The binder covered a surface made of the start of a helix, the loop leading into it and several neighbouring loops on a glutaredoxin domain-containing protein from Paenibacillaceae.

The target sequence was: MSDINQTEPIRIYTIPTCSDCHFAKRYFNEKKIAFIEFNCEEDMKYAEEVLELTGKQIVPTIVIQEKVFIGFAENLNEISKLLQ

The starting design, a 94-residue minibinder, was: SNSERRLWKRLQIAQVMHELRTVLRLIERGQSRKFIREYLIVLVGDMIEVFSDFDVEELKRVRRELKENPNMSKEQFRRKIRRMRRFLRRVEAQ

In silico complex, binder last:
């Protein structure tokens, strides 16, 4: 059984100096969960994508299985349930 | 340019204010004190880096206090957060 969306890695939009981003990446790394980081300081189009996704320019913005989370620490319980 | 620096400063202040509100909510929800301490250590470190053109000595003191006391109470964390917010208000006023 294969679902085209099953292979899509987690997307995380970040800036270099963002504490919540740090904890999100640490969590994914410690759990060996693959993700792709989009550094909004490297390319402004990533900041534009965050605004399109959420209506806000707050990082981290985390996309998991088509769900969009604004922030990591406040959403940890929901994120962990999705990744079980 | 000076306009870009002012916009960048406002965005950084807004991001840090958002993260400080997040920590206060985590404290209210009963998040472990170990996690709160680690989060604040990283956050104040980021603030020191981001706002290095300002007088960050108070932030350095907050970071040192967080690092030196692994058993801070919720009220001690709230006091640290108030000092960090006070710093942001000073930056915003300049």
């Amino acid at each position: 059984m294969s679902d085209i969306n099953q292979t899509e890695p987690i997307r995380i939009y970040t800036i270099p100096t963002c504490s919540d981003c740090h904890f999100a990446k640490r969590y994914f790394n410690e759990k060996k969960i693959a993700f792709i980081e989009f550094n909004c300081e490297e390319d402004m189009k990533y900041a534009e994508e965050v605004l399109e996704l959420t209506g806000k320019q707050i990082v981290p913005t985390i996309v998991i299985q088509e769900k969009v989370f604004i922030g990591f620490a406040e959403n940890l319980n929901e994120i962990s349930k999705l990744l079980q | 340019s000076n306009s870009e620096r002012r916009l960048w400063k406002r965005l950084q202040i807004a991001q840090v204010m958002h993260e400080l509100r997040t920590v206060l909510r985590l404290i209210e929800r009963g998040q472990s004190r170990k996690f709160i301490r680690e989060y604040l250590i990283v956050l104040v470190g980021d603030m020191i880096e981001v706002f290095s053109d300002f007088d960050v000595e108070e932030l350095k003191r907050v970071r040192r206090e967080l690092k030196e006391n692994p058993n801070m109470s919720k009220e001690q964390f709230r006091r640290k957060i108030r000092r960090m917010r006070r710093f942001l208000r000073r930056v915003e006023a300049q």

All structures and effects on binding came from computation rather than experiment. In each round, a script made one or more swaps in the best design so far, termed the reference. Swaps always refer to the binder, which met the target through helices 1 and 2; target residues are identified as such.

Round 1 tested R29E in helix 1, where the arginine grazed target E74. Binding-wise, the variant was predicted to be impaired. It could not be placed reliably on the target, but a glutamate near target E74 plausibly introduced charge repulsion.

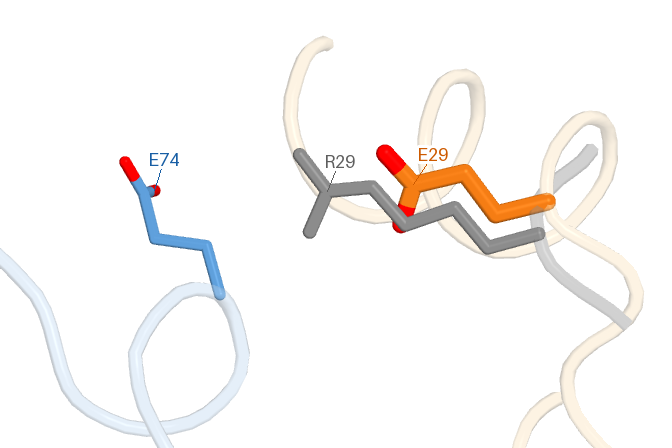
R29E beside target E74, with the old side chain in gray, the new one in orange and target residues in blue. Throughout, dashed lines are the polar contacts of just the one model drawn; the text follows the consensus of the predictions, so the two can differ.

Round 2 tested E38L in helix 2, where the glutamate lay against target F23 and formed a salt bridge with target R26. When E38L was introduced, the modelled complex was weaker. No dependable geometry emerged; the likely cost was the charge pair, which leucine cannot form.

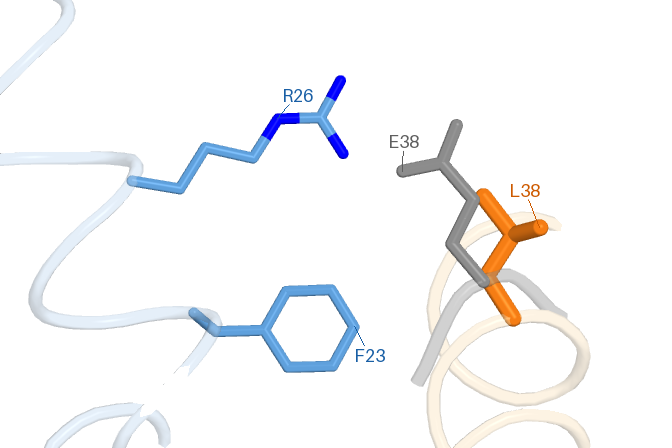
E38L with target F23 and R26.

Round 3 tested D46S/V50D in helix 2. Both original residues touched target T17, and D46 also hydrogen-bonded to the backbone of target C18 and S19. The pair yielded a binder expected to grip about as firmly as the reference, and was not kept. S46 hydrogen-bonded to the backbone of target T17 and D50 to its side chain, perhaps offsetting the lost bonds.

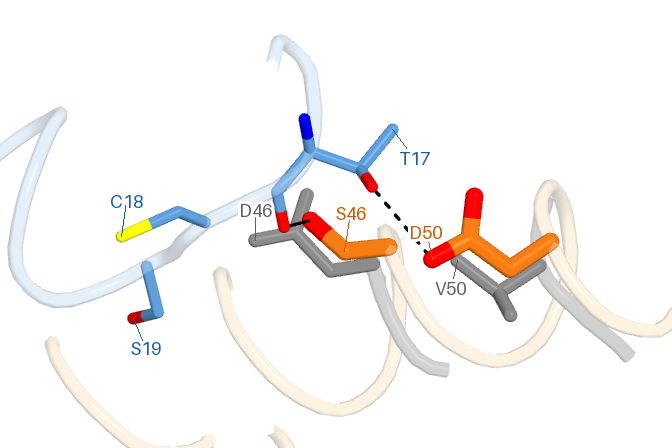
D46S/V50D with target T17, C18 and S19.

Round 4 tested E19M/L26G in helix 1. Binder E19 hydrogen-bonded to the backbone of target S19 and D20, while L26 rested on target A73. Predicted binding was severely impaired, and the binder's placement became uncertain. Methionine lacks a carboxylate to accept bonds from backbone amides, and glycine both removes packing and destabilizes helices, so either swap could have been responsible.

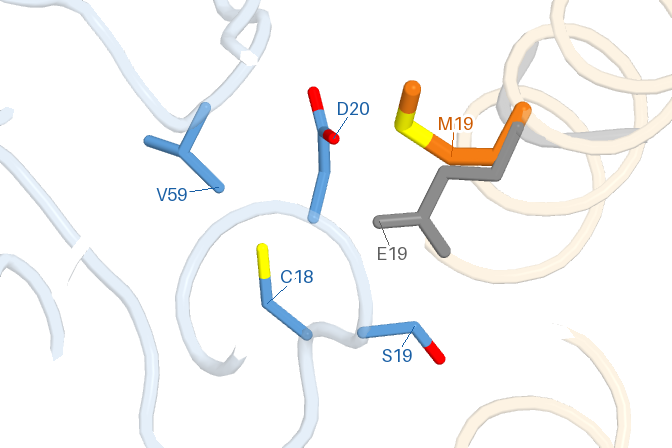
E19M laid onto the earlier design's pose, with target C18, S19, D20 and V59.

Round 5 tested E38Q, at the glutamate contacting target F23 and R26. With this swap, the computed complex was weaker. Q38 only brushed target F23 and made no salt bridge. Binder L11 gained contact with target Q57 and R29 paired with target E74, but other contacts were lost, including the hydrogen bond from Y39 to target D20. Together with E38L, this suggested that the negative charge mattered.

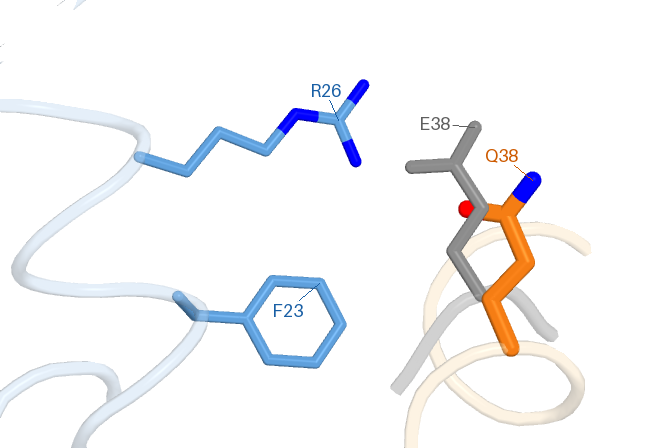
E38Q with target F23 and R26.

Round 6 tested F35L/V50I in helix 2, where F35 nestled against target F23 and A73, and V50 against target T17. The resulting binder was predicted to grip far less firmly and had no trustworthy bound arrangement. Lost aromatic packing was a plausible cause, although the effect of V50I could not be separated.

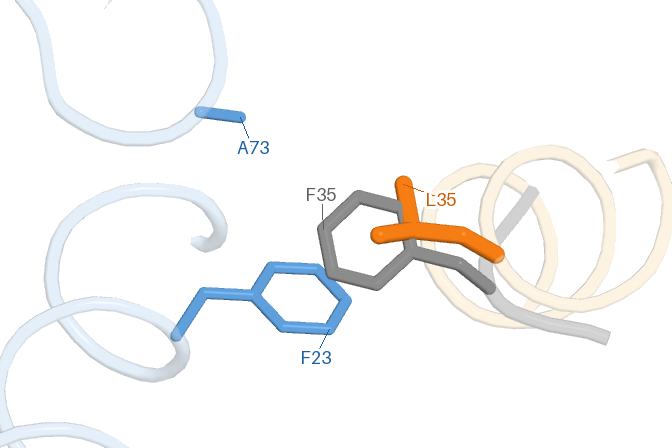
F35L with target F23 and A73.

Round 7 tested Y39Q in helix 2. The tyrosine lay across target S19, D20 and F23 and hydrogen-bonded to that aspartate. In modelled binding, the variant was greatly impaired. Its contacts could not be assigned, but glutamine, although able to hydrogen-bond, probably lacked the ring's reach and broad packing face.

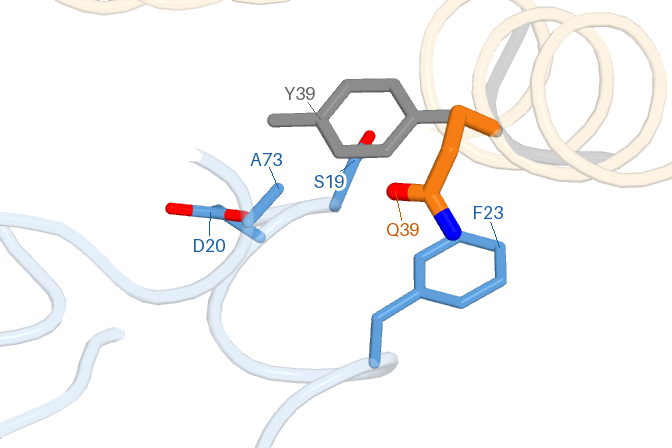
Y39Q laid onto the earlier design's pose, with target S19, D20, F23 and A73.

Round 8 tested A14R/E75R, in helices 1 and 4, where neither residue had a persistent target contact. When both were introduced, the predicted complex was tighter, and this variant replaced the starting design as the reference. R14 lightly touched target I58, R75 made no stable contact, and R29 gained a salt bridge with target E74. Added positive charge may have suited the acidic residues of the site, but neither swap could be credited alone.

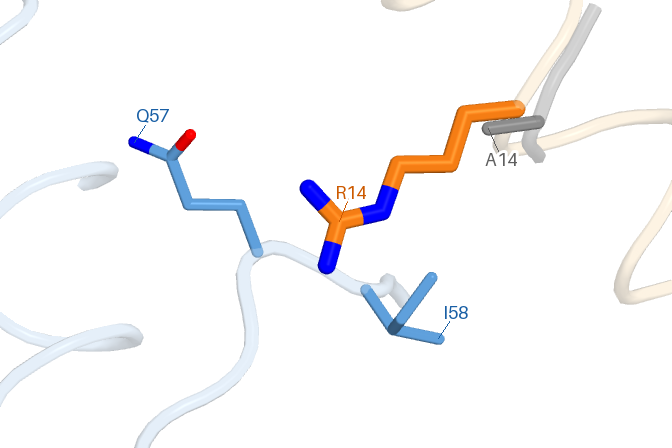
A14R with target Q57 and I58.

Round 9 tested Q12H in helix 1, where the glutamine skimmed target I15, T17 and E41. Q12H yielded a binder computed to grip more firmly, and was carried forward. H12 hydrogen-bonded to target E41; the less flexible histidine probably held a donor in place better than glutamine had.

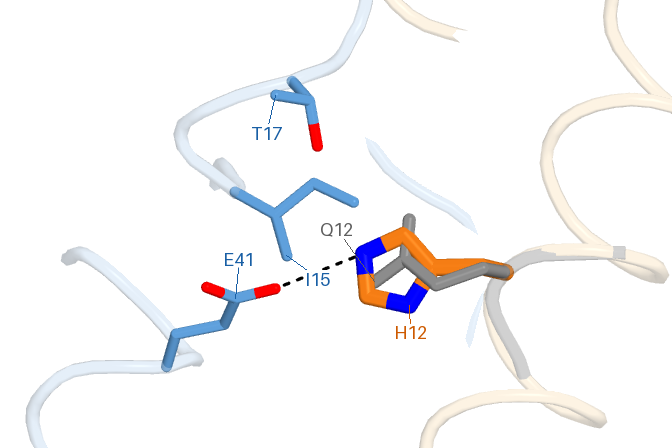
Q12H with target I15, T17 and E41.

Round 10 tested R25K/F35T. In helix 1, R25 lay against target E74 and formed a salt bridge with it, while F35 contacted target F23 and A73. Binding was predicted to be strongly impaired. K25 kept the salt bridge without the packing, T35 had no lasting contact, and Y39 lost its hydrogen bond to target D20. Removing the ring may have loosened neighbouring contacts, though the lysine could also have contributed.

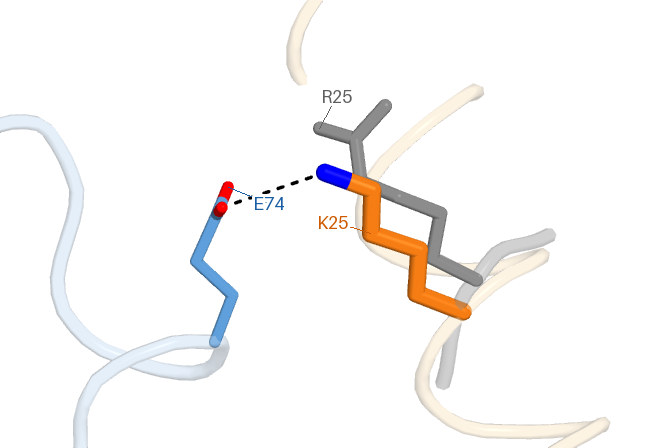
R25K with target E74.

Round 11 tested E19D/R29K. Binder E19 touched target S19 and D20 and bonded to their backbone; R29 held target E74 by a salt bridge and a backbone hydrogen bond. With these swaps, the modelled complex was much weaker. D19 retained only the backbone bond to target S19, and K29 scarcely reached target E74. H12 and Q15 gained contacts, while D46 and E49 lost some. Since both charges were conserved, side-chain length and shape likely mattered at one or both positions.

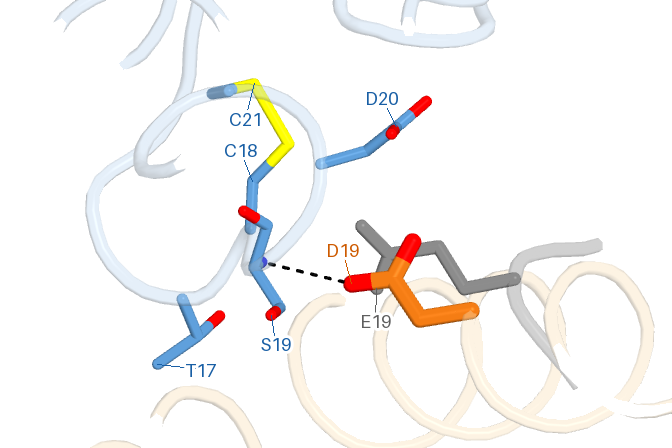
E19D with target T17, C18, S19, D20 and C21.

Round 12 tested F35M, at the ring adjoining target F23 and A73. F35M gave a binder expected to hold the target less firmly. M35 made only glancing contact with target A73, and Y39, V42 and E49 each lost an interaction. A flexible hydrophobic chain apparently could not stand in for the flat ring.

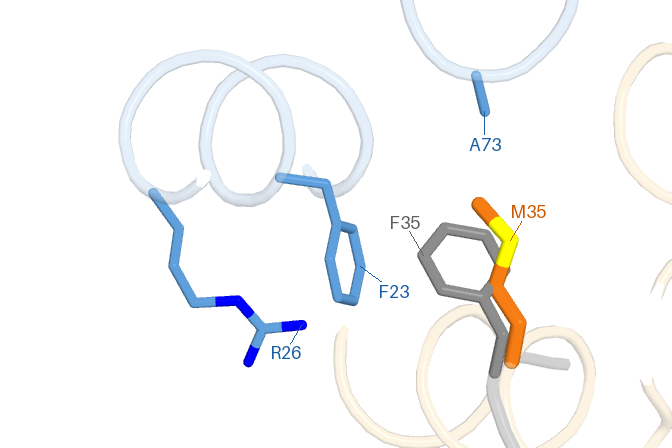
F35M with target F23, R26 and A73.

Round 13 tested Y39L. The tyrosine covered target S19, D20 and F23, bonding to the aspartate and, through a backbone hydrogen bond, to the serine. Binding-wise, the variant was computed to be heavily impaired. No reliable placement was found, but the result suggested that hydrophobicity alone was insufficient without the ring and hydroxyl.

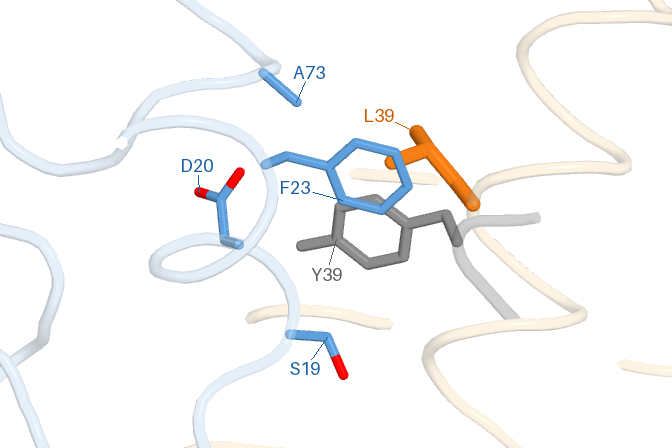
Y39L with target S19, D20, F23 and A73.

Round 14 tested L26A/Y39A, where L26 leaned on target A73 and E74, and Y39 on target S19, D20 and F23. When the alanines were introduced, the predicted complex was far weaker and its geometry unresolved. The truncations presumably removed packing from both helices, although the sensitivity of Y39 left the role of L26 uncertain.

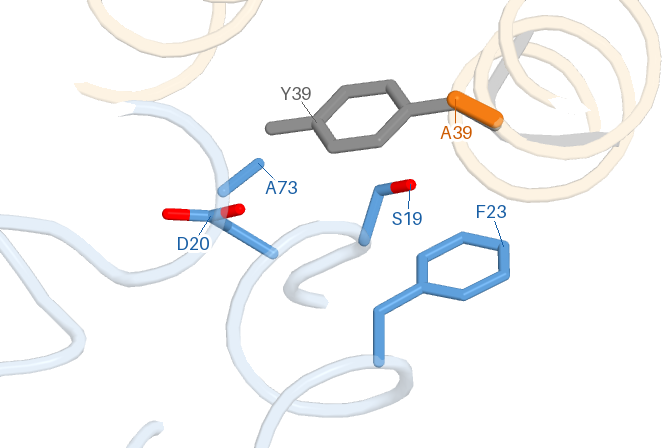
Y39A laid onto the earlier design's pose, with target S19, D20, F23 and A73.

Round 15 tested D46F, at the aspartate that touched target T17 and bonded to the backbone of target C18 and S19. D46F yielded a binder predicted to grip more firmly, which became the reference. F46 spread over the same target residues. Its broader surface probably outweighed the lost hydrogen bonds, and it may have avoided the cost of burying another carboxylate near binder E19.

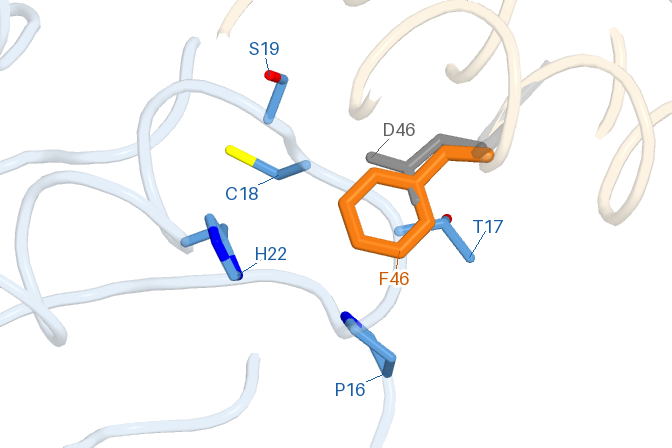
D46F with target P16, T17, C18, S19 and H22.

Round 16 tested R25K/Y39Q, altering the arginine paired with target E74 and the tyrosine over target S19, D20 and F23. Modelled binding was severely impaired. K25 kept only the salt bridge and Q39 only the contact with target F23. Binder E19 gained a hydrogen bond but, like L26, lost packing. Given round 7, Y39Q could have accounted for much of the decline.

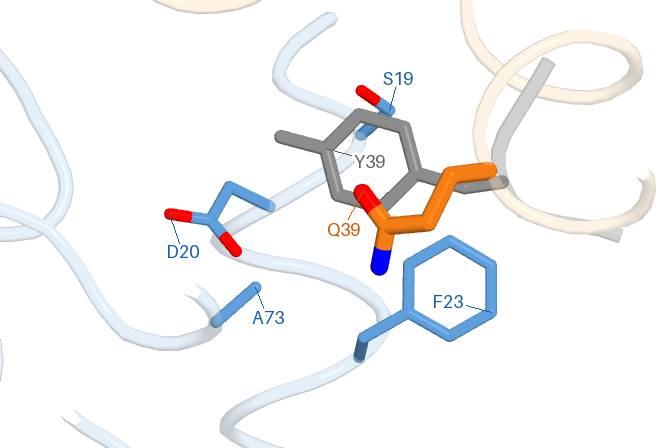
Y39Q with target S19, D20, F23 and A73.

Round 17 tested M17R in helix 1, where the methionine had no consistent target contact. With M17R, the computed complex was essentially no different, and the reference was retained. The arginine likewise did not engage the target, suggesting that added positive charge was not helpful everywhere.

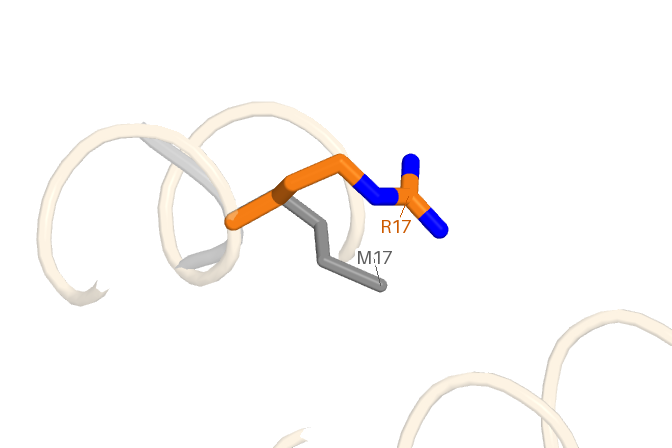
M17R, with no target residue close enough to be drawn.

The best design carried Q12H/A14R/D46F/E75R and was predicted to bind far better than the start, with a confidently modelled interface.

Its sequence was: SNSERRLWKRLHIRQVMHELRTVLRLIERGQSRKFIREYLIVLVGFMIEVFSDFDVEELKRVRRELKENPNMSKRQFRRKIRRMRRFLRRVEAQ

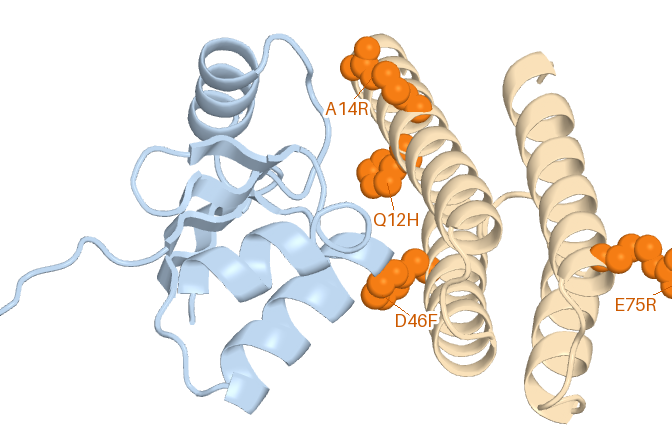
The whole final complex, with the target in pale blue, the binder in pale orange and side chains differing from the start as orange spheres.

Overall, the predictions favored aromatic side chains along binder helix 2: phenylalanine at 35 against target F23 and A73, tyrosine at 39 across target S19, D20 and F23, and phenylalanine at 46 over target T17, C18 and S19. Around these, they favored glutamate at 38 to pair with target R26 and histidine at 12, which in the best design hydrogen-bonded to target T17 and E41. Less directly, combined swaps supported keeping glutamate at 19 for the backbone of target S19 and D20, leucine at 26 on target A73, and arginines at 25 and 29 beside target E74. Arginines at 14 and 75 were beneficial as a pair but untested singly. The predictions disfavored replacing the rings at 35 or 39 with non-aromatic side chains, neutralizing position 38, placing an acid at 29, and assuming that a shorter residue of the same charge would preserve a polar contact.